An isoleucine on one of the target's helices lies in the middle of this binding site, with a strand running alongside it. The target is a flagellar protein, possibly a single domain of it, and the binder is a nanobody.

Target sequence: MIQLTRFNGAQFYLNATHIETVESTPDTVITLLTGKKHIVKETAEEVIARILRFYQHAFPAFTPPRMPEDDSIE

Starting nanobody: EVQLQASGGGLVQAGGSLRLSCAASGRTSSLLVLAWFRQAPGKEREFVTAIIWVGGRTSYTDSVKGRFTISRDNAKNTVYLEMNSLKPEDTAVYYCATTKTLSFRGLAGAENYSYWGQGTQVTVSS

Predicted structure:
């Protein structure tokens, strides 16, 4: 789970494994695998950093798949 | 409006090395990932490697693993591809691409990249 902030200041949690894309427009838009979108106050860089840290911290043996199978280097 | 300029291609003998550069200009502040693709004559454009801007996490296709290295220079908005132990099979036009939308499961999909550079020709002779 990663903690994020809505524009109204309310905090919430997302499961990092359910995040499909992070987009940097004027706003940071997170799209889940379900297609649901969240707009958050954090920058896209901060969101991505939290996602990557979550994978390495919470699941050491389940490292983020280093990318899809066609991306299988370190 | 992001513009990419790829350079550094050329003719090299098998076993040789080349360094490609991709310089980004324009509105670069929201770019999240940069990738290299290549297209050999008569083939579809294929993924080679990518680097996630934040943290520098890299990804490589299997056929270049251990031979190619992607890196970046944040101060110059430039990404490099060091190609070593080149093979005739590496002969292709190499394209750099970038996007403001990072897809964690789609880094290898060309359709996920919004901005493309002109290609640079790499030719590896036997």
């Amino acid at each position: 789970m990663i903690q994020l902030t809505r524009f109204n200041g309310a905090q919430f949690y997302l499961n990092a494994t359910h995040i499909e894309t992070v987009e940097s427009t004027p706003d940071t838009v997170i799209t889940l695998l379900t297609g649901k979108k969240h707009i958050v106050k954090e920058t896209a860089e901060e969101v991505i950093a939290r996602i990557l840290r979550f994978y390495q911290h919470a699941f050491p043996a389940f490292t983020p798949p280093r990318m899809p199978e066609d991306d299988s280097i370190e | 409006e992001v513009q990419l300029q790829a350079s550094g291609g050329g003719l090299v003998q098998a076993g040789g090395s080349l360094r490609l550069s991709c310089a980004a200009s324009g509105r670069t502040s929201s770019l999240l990932v940069l990738a290299w693709f290549r297209q050999a004559p008569g083939k579809e454009r294929e993924f080679v490697t990518a680097i996630i801007w934040v943290g520098g996490r890299t990804s490589y296709t299997d056929s270049v693993k251990g031979r190619f290295t992607i890196s970046r220079d944040n101060a110059k908005n430039t990404v490099y591809l060091e190609m070593n132990s080149l093979k005739p099979e590496d002969t292709a036009v190499y394209y750099c691409a970038t996007t403001k939308t990072l897809s964690f499961r789609g880094l290898a999909g060309a359709e996920n990249y919004s901005y493309w550079g002109q290609g640079t020709q790499v030719t590896v002779s036997s």

Numbering runs sequentially along each chain, without an antibody numbering scheme. The structures are models, and every effect on binding comes from a computed interface score rather than an experiment.

The isoleucine is target I48, touched by binder L32 in CDR1 and L102 in CDR3. Along the strand, binder K100, L102 and F104 form backbone hydrogen bonds with target S24, V22 and E20, respectively. F104 also rests against target I19, V22 and I51, while binder V54 in CDR2 meets target E45 and A49. Each step changes the best design so far and is compared with it.

## Step 1: Positions 57, 59 and 105

With R57→V, S59→N and R105→K, predicted binding is essentially unchanged. The binder shifts, and V57 reaches target L52 and P64, where arginine only grazed Q56. K105 settles against target L33, position 59 still has no lasting partner, and binder S30 loses its packing against target S24. Gains and losses may cancel, and the starting design stays.

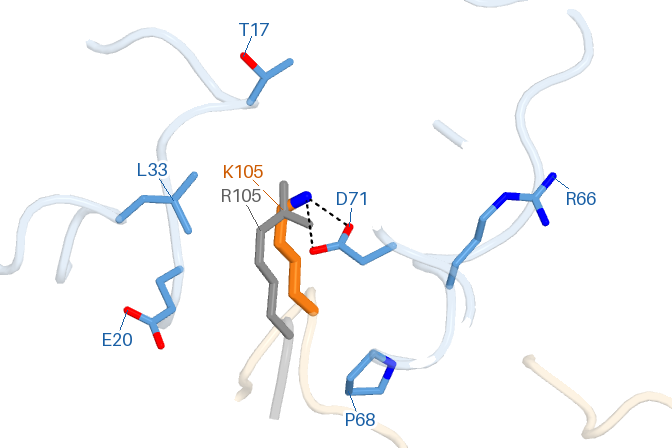
R105→K near target T17, E20 and L33, with the old side chain gray, the new one orange and target residues blue. The close-ups each come from a single predicted structure, whose polar contacts are dashed; a bond that most other predictions lack is treated as absent in the text.

## Step 2: Positions 52 and 54

I52→V with V54→K ranks far worse and is dropped. The model cannot place this variant reliably. Binder I52 only brushed target I48, whereas V54 sat against target E45 and A49. Lysine might seem a good partner for glutamate, but its long, charged side chain may not fit there. The two changes cannot be separated.

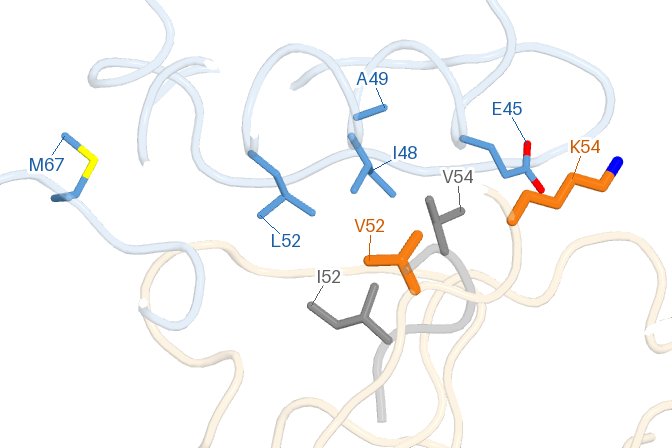
V54→K and I52→V with target E45, I48, A49 and L52.

## Step 3: Positions 32, 57 and 107

L32→F, R57→S and L107→I come out about level in the prediction. F32 keeps leucine's contacts with target S24, A44 and I48 and adds E45. S57 touches target L52, and position 107 stays unengaged. In the shifted pose, binder T101 and R105 gain hydrogen bonds, but K100 loses its backbone bond to target S24 and S30 its packing there. This looks like an even trade, and it is not adopted.

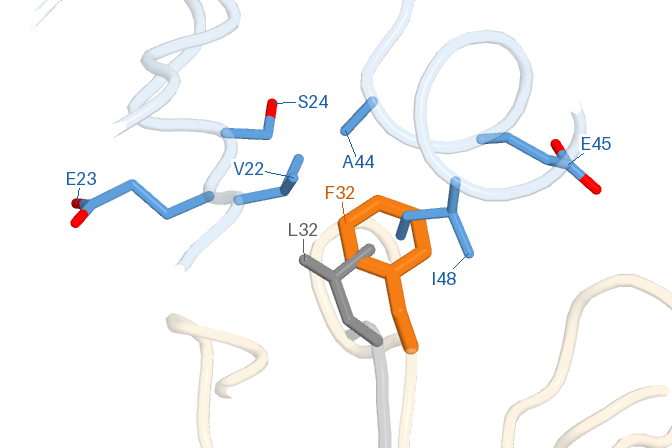
L32→F among target S24, A44, E45 and I48.

## Step 4: Positions 101, 102 and 108

Together, T101→A, L102→I and A108→I are predicted to destabilize the complex greatly. No dependable pose emerges, and the changes are discarded. Binder T101 lay across target T21 and E23, L102 linked target V22 and I48, and A108 had no steady partner. Shortening one strand side chain and moving the branch point of its neighbour may disturb the pairing, though no single change can be blamed.

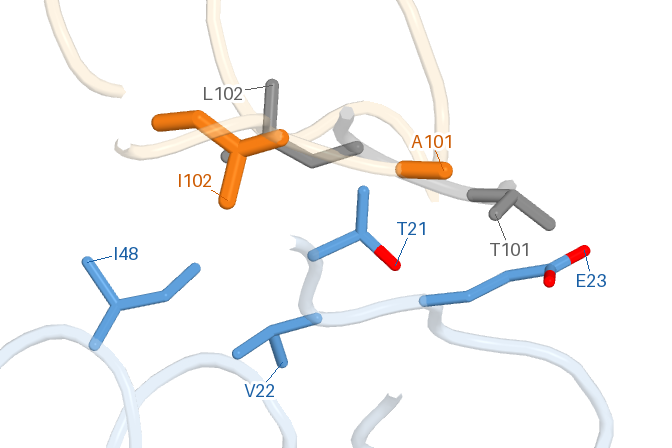
L102→I and T101→A beside target T21, V22, E23 and I48.

## Step 5: Position 57

R57→V alone improves predicted binding and becomes the best design so far. Arginine scarcely reached target Q56, while valine, in an adjusted pose, contacts I73 in the target's tail. A compact, uncharged side chain plausibly suits this edge better. The same change was part of the level result in step 1, so its companions there may have masked its benefit.

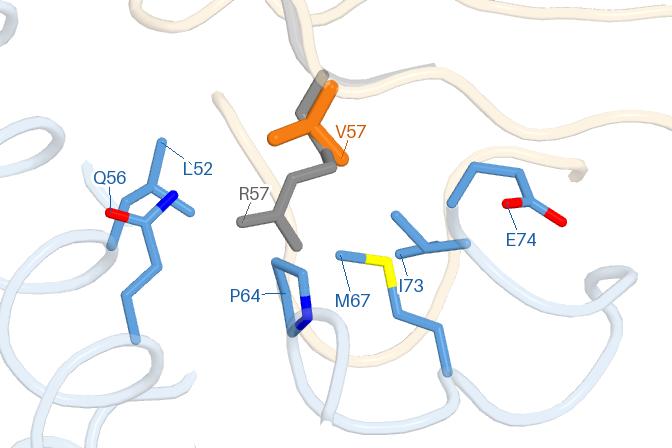
R57→V with target L52, Q56, P64 and I73.

## Step 6: Positions 59, 102 and 105

The combination S59→L, L102→F and R105→Y is inferior by the score. Binder position 59 loses its faint contact with target D70 and S72. F102 keeps the backbone bond to target V22 and packs against V22 and I48. R105, which forms a salt bridge with target E20 in the best design so far, gives way to a tyrosine that touches target T17 and L33 and hydrogen-bonds to Y55 and the T17 backbone. The pose moves, and these contacts do not reveal which change is costly. None is kept.

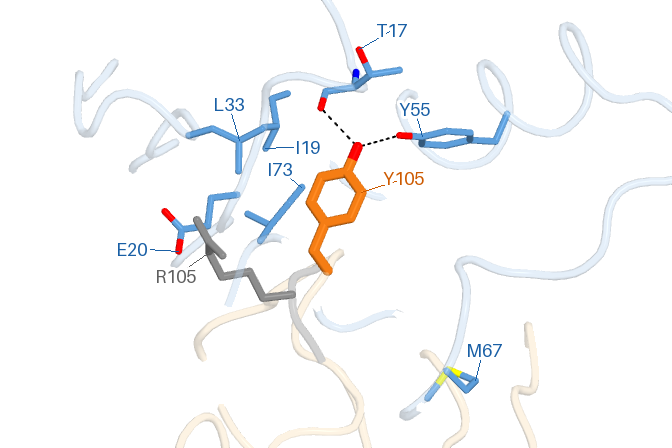
R105→Y near target T17, E20, L33 and Y55.

## Step 7: Positions 30, 105 and 107

S30→H, R105→Y and L107→I come out ahead in the prediction, and all are carried forward. H30 retains serine's contact with target S24 and adds a hydrogen bond to E45, which binder L32 now touches too. Y105 gives up the salt bridge to target E20, but bonds to Y55 and the T17 backbone and packs against L33, P65 and M67. As the pose shifts, binder position 107 loses target M67.

Tyrosine offers both a broad nonpolar face and a hydroxyl, a plausible match for this mixed surface. Here, however, the gain belongs to the group.

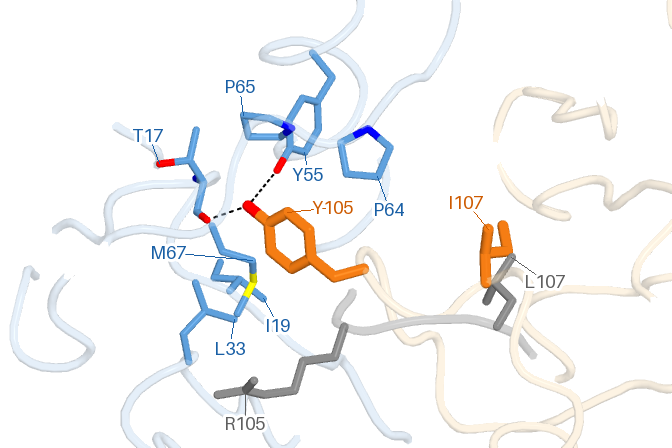
R105→Y and L107→I with target T17, L33, Y55, P65 and M67.

## Step 8: Position 54

Predicted binding is reduced by V54→R, so valine stays. Arginine still touches target E45 but forms no salt bridge and loses A49. Binder H30 and L32 also leave E45 in favor of target S24. As with lysine in step 2, a nearby acid does not guarantee a home for a positive charge. A short side chain probably fits this helix face more closely.

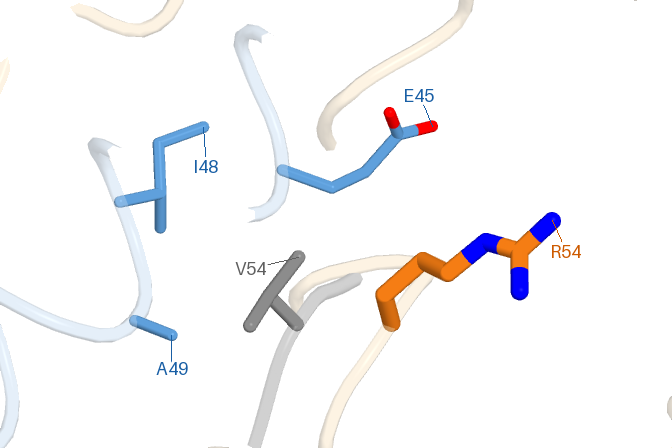
V54→R against target E45, I48 and A49.

## Step 9: Position 102

On its own, L102→F ranks far worse and is rejected. Both residues make the backbone bond to target V22 and touch I48, so the contacts do not explain the drop. The space between strand and helix may suit leucine's shape better than a rigid ring. This result also makes F102 a likely contributor to the loss in step 6.

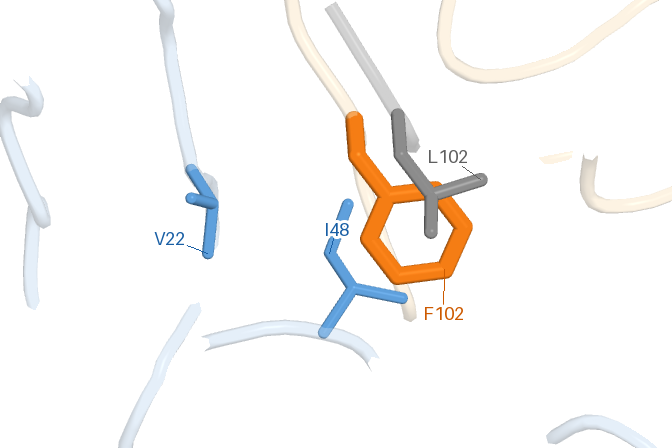
L102→F beside target V22 and I48.

## Step 10: Position 57

V57→T makes little difference by the score, and valine is retained. In the best design so far, it touches target L52 and F62, while threonine touches P64 instead. The two side chains are nearly the same size, and this position's partners vary between models, suggesting a loose fit that tolerates a hydroxyl.

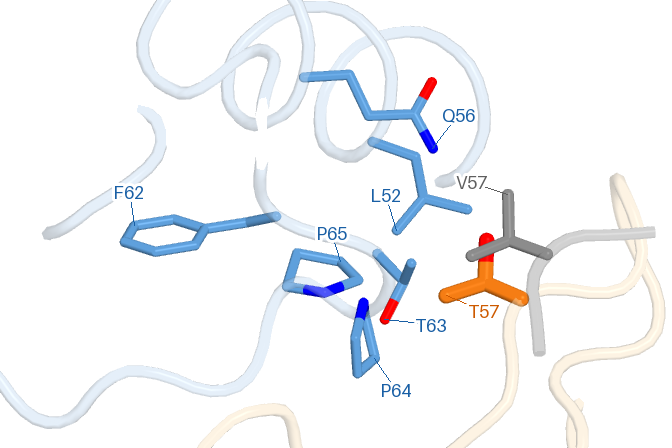
V57→T near target L52, F62 and P64.

## Step 11: Positions 52, 54 and 105

With I52→Y, V54→Y and Y105→D, the design falls far behind in the prediction and is set aside. Its placement is uncertain. Bulky rings replace binder I52, which lay against target L52, and V54, which met target E45 and A49. Aspartate removes the ring at 105 and brings a negative charge near target E20. Crowding, lost packing or repulsion could each contribute.

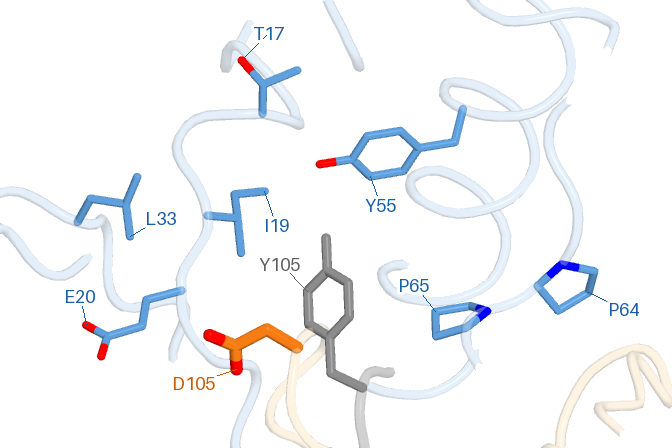
Y105→D with target T17, E20, L33 and Y55.

## Step 12: Position 105

Y105→T is predicted to destabilize the complex, and tyrosine stays. In a shifted pose, threonine hydrogen-bonds to target E20, but the bonds to T17 and Y55 are gone, along with the packing on L33, P65 and M67. A hydroxyl on a short side chain apparently cannot replace one carried farther out on a ring.

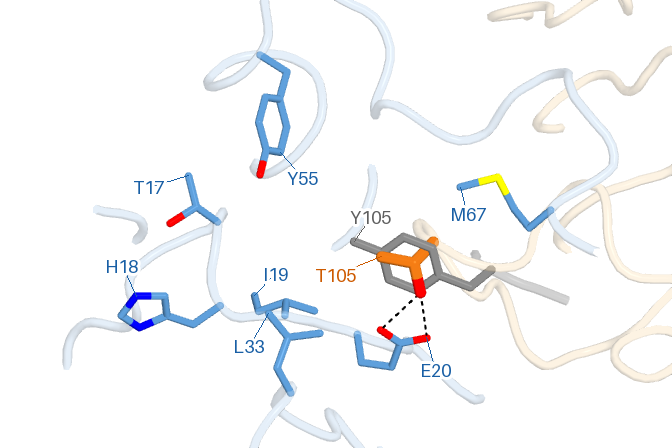
Y105→T near target T17, E20, L33, Y55 and M67.

## Step 13: Positions 32 and 102

The pair L32→D and L102→I is far inferior by the score and is not kept. No credible pose is found. Both original leucines touched target I48, and L32 also met A44 and E45. Aspartate would put a negative charge between nonpolar side chains and an acid, while isoleucine alters the shape at 102. Either could be responsible.

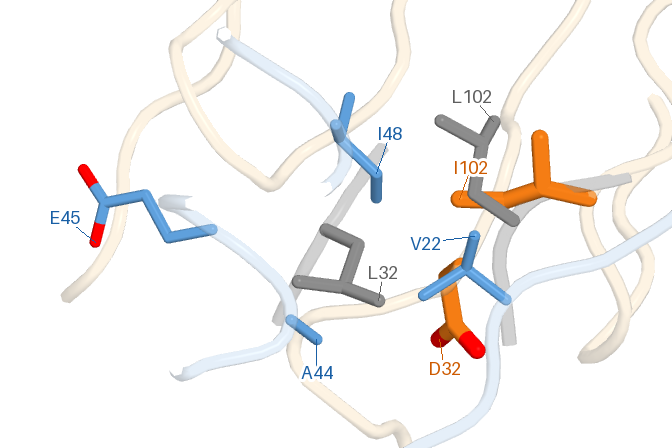
L102→I and L32→D with target V22, A44, E45 and I48.

## Step 14: Positions 57, 102 and 103

V57→K, L102→V and S103→M sharply reduce predicted binding, so the best design so far stands. The model settles on no trustworthy arrangement. Lysine adds charge where valine met target L52 and F62, V102 may be too short to reach target I48, and methionine adds bulk where serine skimmed target E20 and T21. These remain possibilities only.

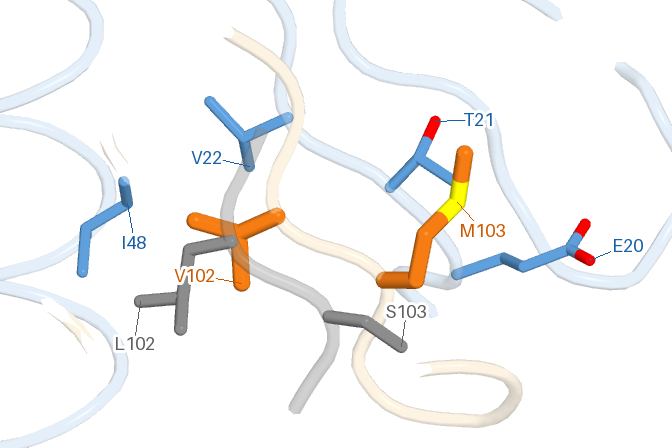
L102→V and S103→M alongside target E20, T21, V22 and I48.

## Step 15: Positions 54, 103 and 105

V54→I, S103→R and Y105→Q rank far worse and are discarded. There is no reliable pose to inspect. Glutamine can hydrogen-bond but lacks the ring that lay against target L33, P65 and M67. Isoleucine enlarges the side chain facing target A49, and any attraction of R103 to target E20 evidently does not rescue the set.

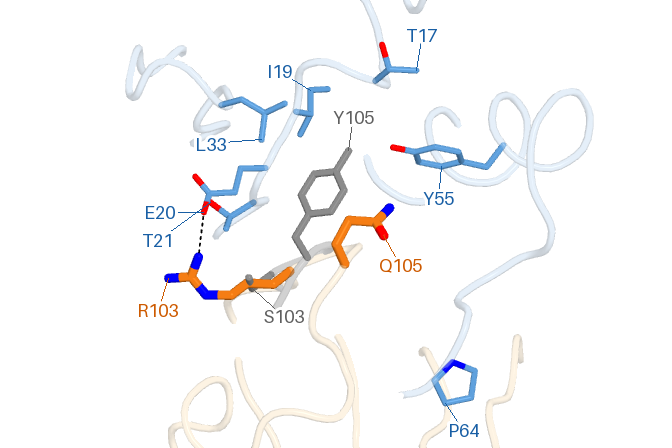
Y105→Q and S103→R with target T17, E20, T21, L33 and Y55.

## Step 16: Positions 102, 103 and 104

Changing L102→E, S103→T and F104→L puts the design far behind in the prediction, without a convincing pose. Binder F104 was nestled among target I19, V22, I48 and I51, and L102 shared I48. A smaller residue at 104 and a charge at 102 probably undermine this hydrophobic cluster, although the threonine's part is unknown. The original residues stay.

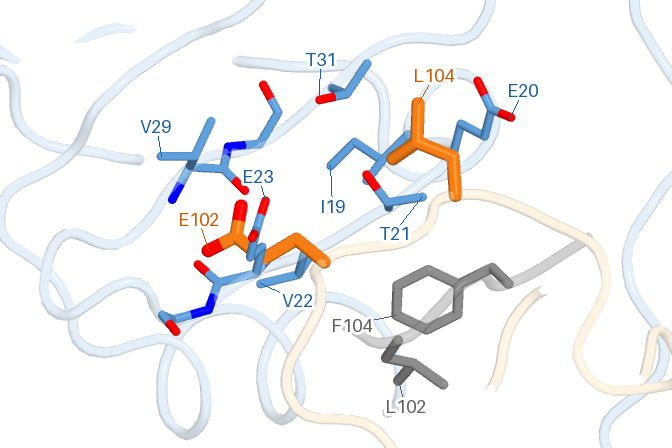
F104→L and L102→E, with the variant laid onto the earlier design's pose, beside target I19, E20, T21 and V22.

## Step 17: Position 105

Reverting with Y105→R ranks worse, so tyrosine is kept. Arginine touches target L33 but loses T17, Y55, P65 and M67, and its earlier salt bridge to E20 does not return. The pose shifts and binder V54 gains target I48, apparently too little to compensate. This isolated reversal supports a contribution from tyrosine in step 7.

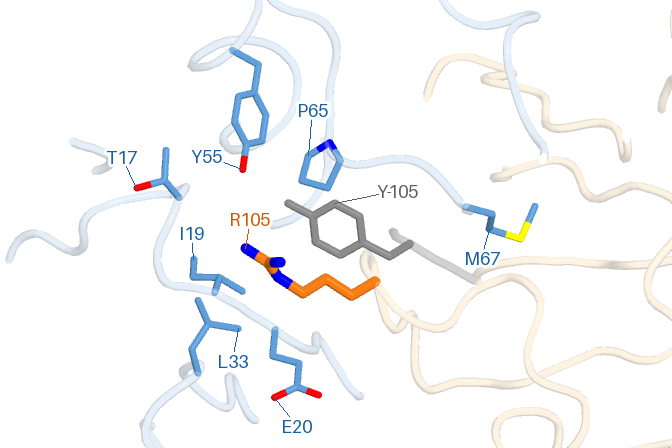
Y105→R among target T17, E20, L33, Y55, P65 and M67.

## Step 18: Positions 54, 100 and 105

With V54→I, K100→G and Y105→R, predicted binding is greatly reduced, and the set is dropped. I54 keeps target E45 but loses A49, and R105 again retains only target L33. G100 preserves the backbone bond to target S24, though glycine may loosen the loop. As the binder moves, its H30 loses target S24 and E45, and L32 trades E45 for S24. The drop exceeds that of step 17, suggesting a further cost at 54, 100 or both.

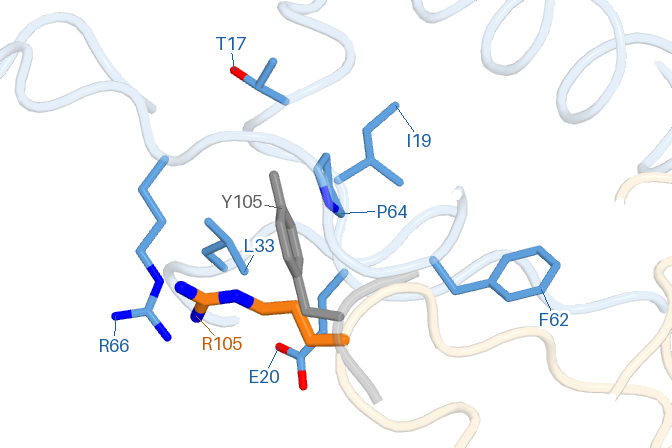
Y105→R with target T17, I19, E20 and L33.

## Step 19: Positions 100 and 103

K100→N with S103→N is predicted to stabilize the complex, and both are kept. N100 preserves the backbone pairing with target S24 and adds a side-chain hydrogen bond to that residue's backbone. N103 rests against target T21, which serine only skimmed. Binder H30 and L32 exchange their contacts with target E45 for contacts with S24. Short amides seem well suited to the strand, though their separate contributions are unknown.

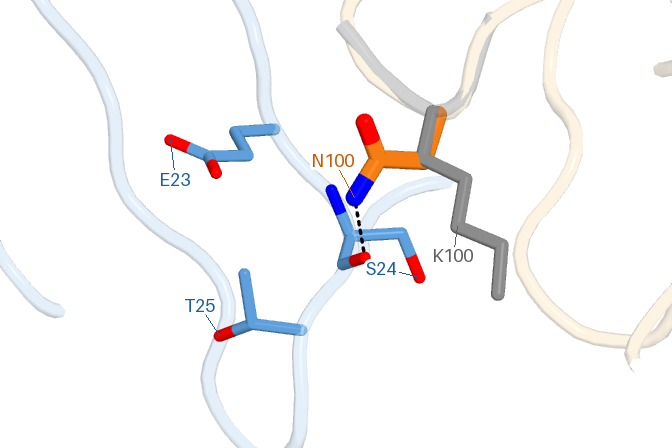
K100→N, with the old binder laid onto the new pose, beside target E23, S24 and T25.

## What the target wants

The best design overall comes from step 19 and carries S30→H, R57→V, K100→N, S103→N, R105→Y and L107→I. It ranks far better than the start, and its predicted interface is confident.

Final nanobody: EVQLQASGGGLVQAGGSLRLSCAASGRTSHLLVLAWFRQAPGKEREFVTAIIWVGGVTSYTDSVKGRFTISRDNAKNTVYLEMNSLKPEDTAVYYCATTNTLNFYGIAGAENYSYWGQGTQVTVSS

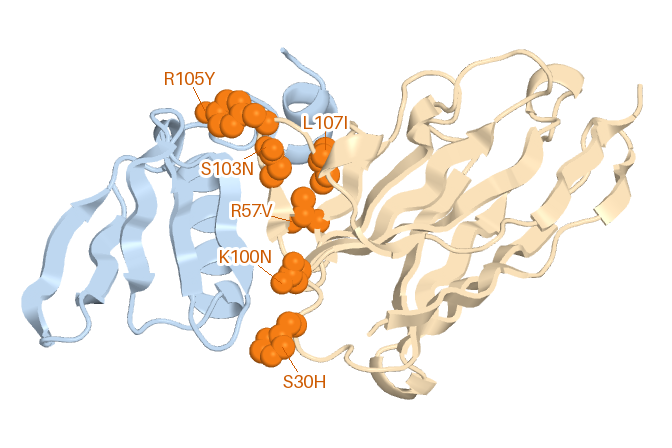
The final complex, with the target pale blue, the binder pale orange and side chains that differ from the start as orange spheres.

The predictions favor a CDR3 that pairs with the target strand from E20 to S24 through the backbone of binder positions 100, 102 and 104. Hydrophobic binder residues L32, L102 and F104 gather around target I48. Every variant replacing L102 ranks worse, although only phenylalanine is tried alone. The case for F104 rests mainly on its contacts.

Around this core, the models prefer compact valine at binder 54 against the helix, and valine or threonine at 57. At 105 they favor tyrosine, which in the final model still bonds to the backbone of target T17 and packs against L33. Asparagines at 100 and 103 are favored as a pair, while H30 and I107 have support only as part of a group.

The predictions argue against long or bulky side chains at binder 54, reshaping the leucine at 102 and removing the ring at 105. Charges near target I48 also look unfavorable, though they appear only alongside other changes. Even beside the target's glutamates, well-fitting neutral side chains generally fare better in these models than added positive charge.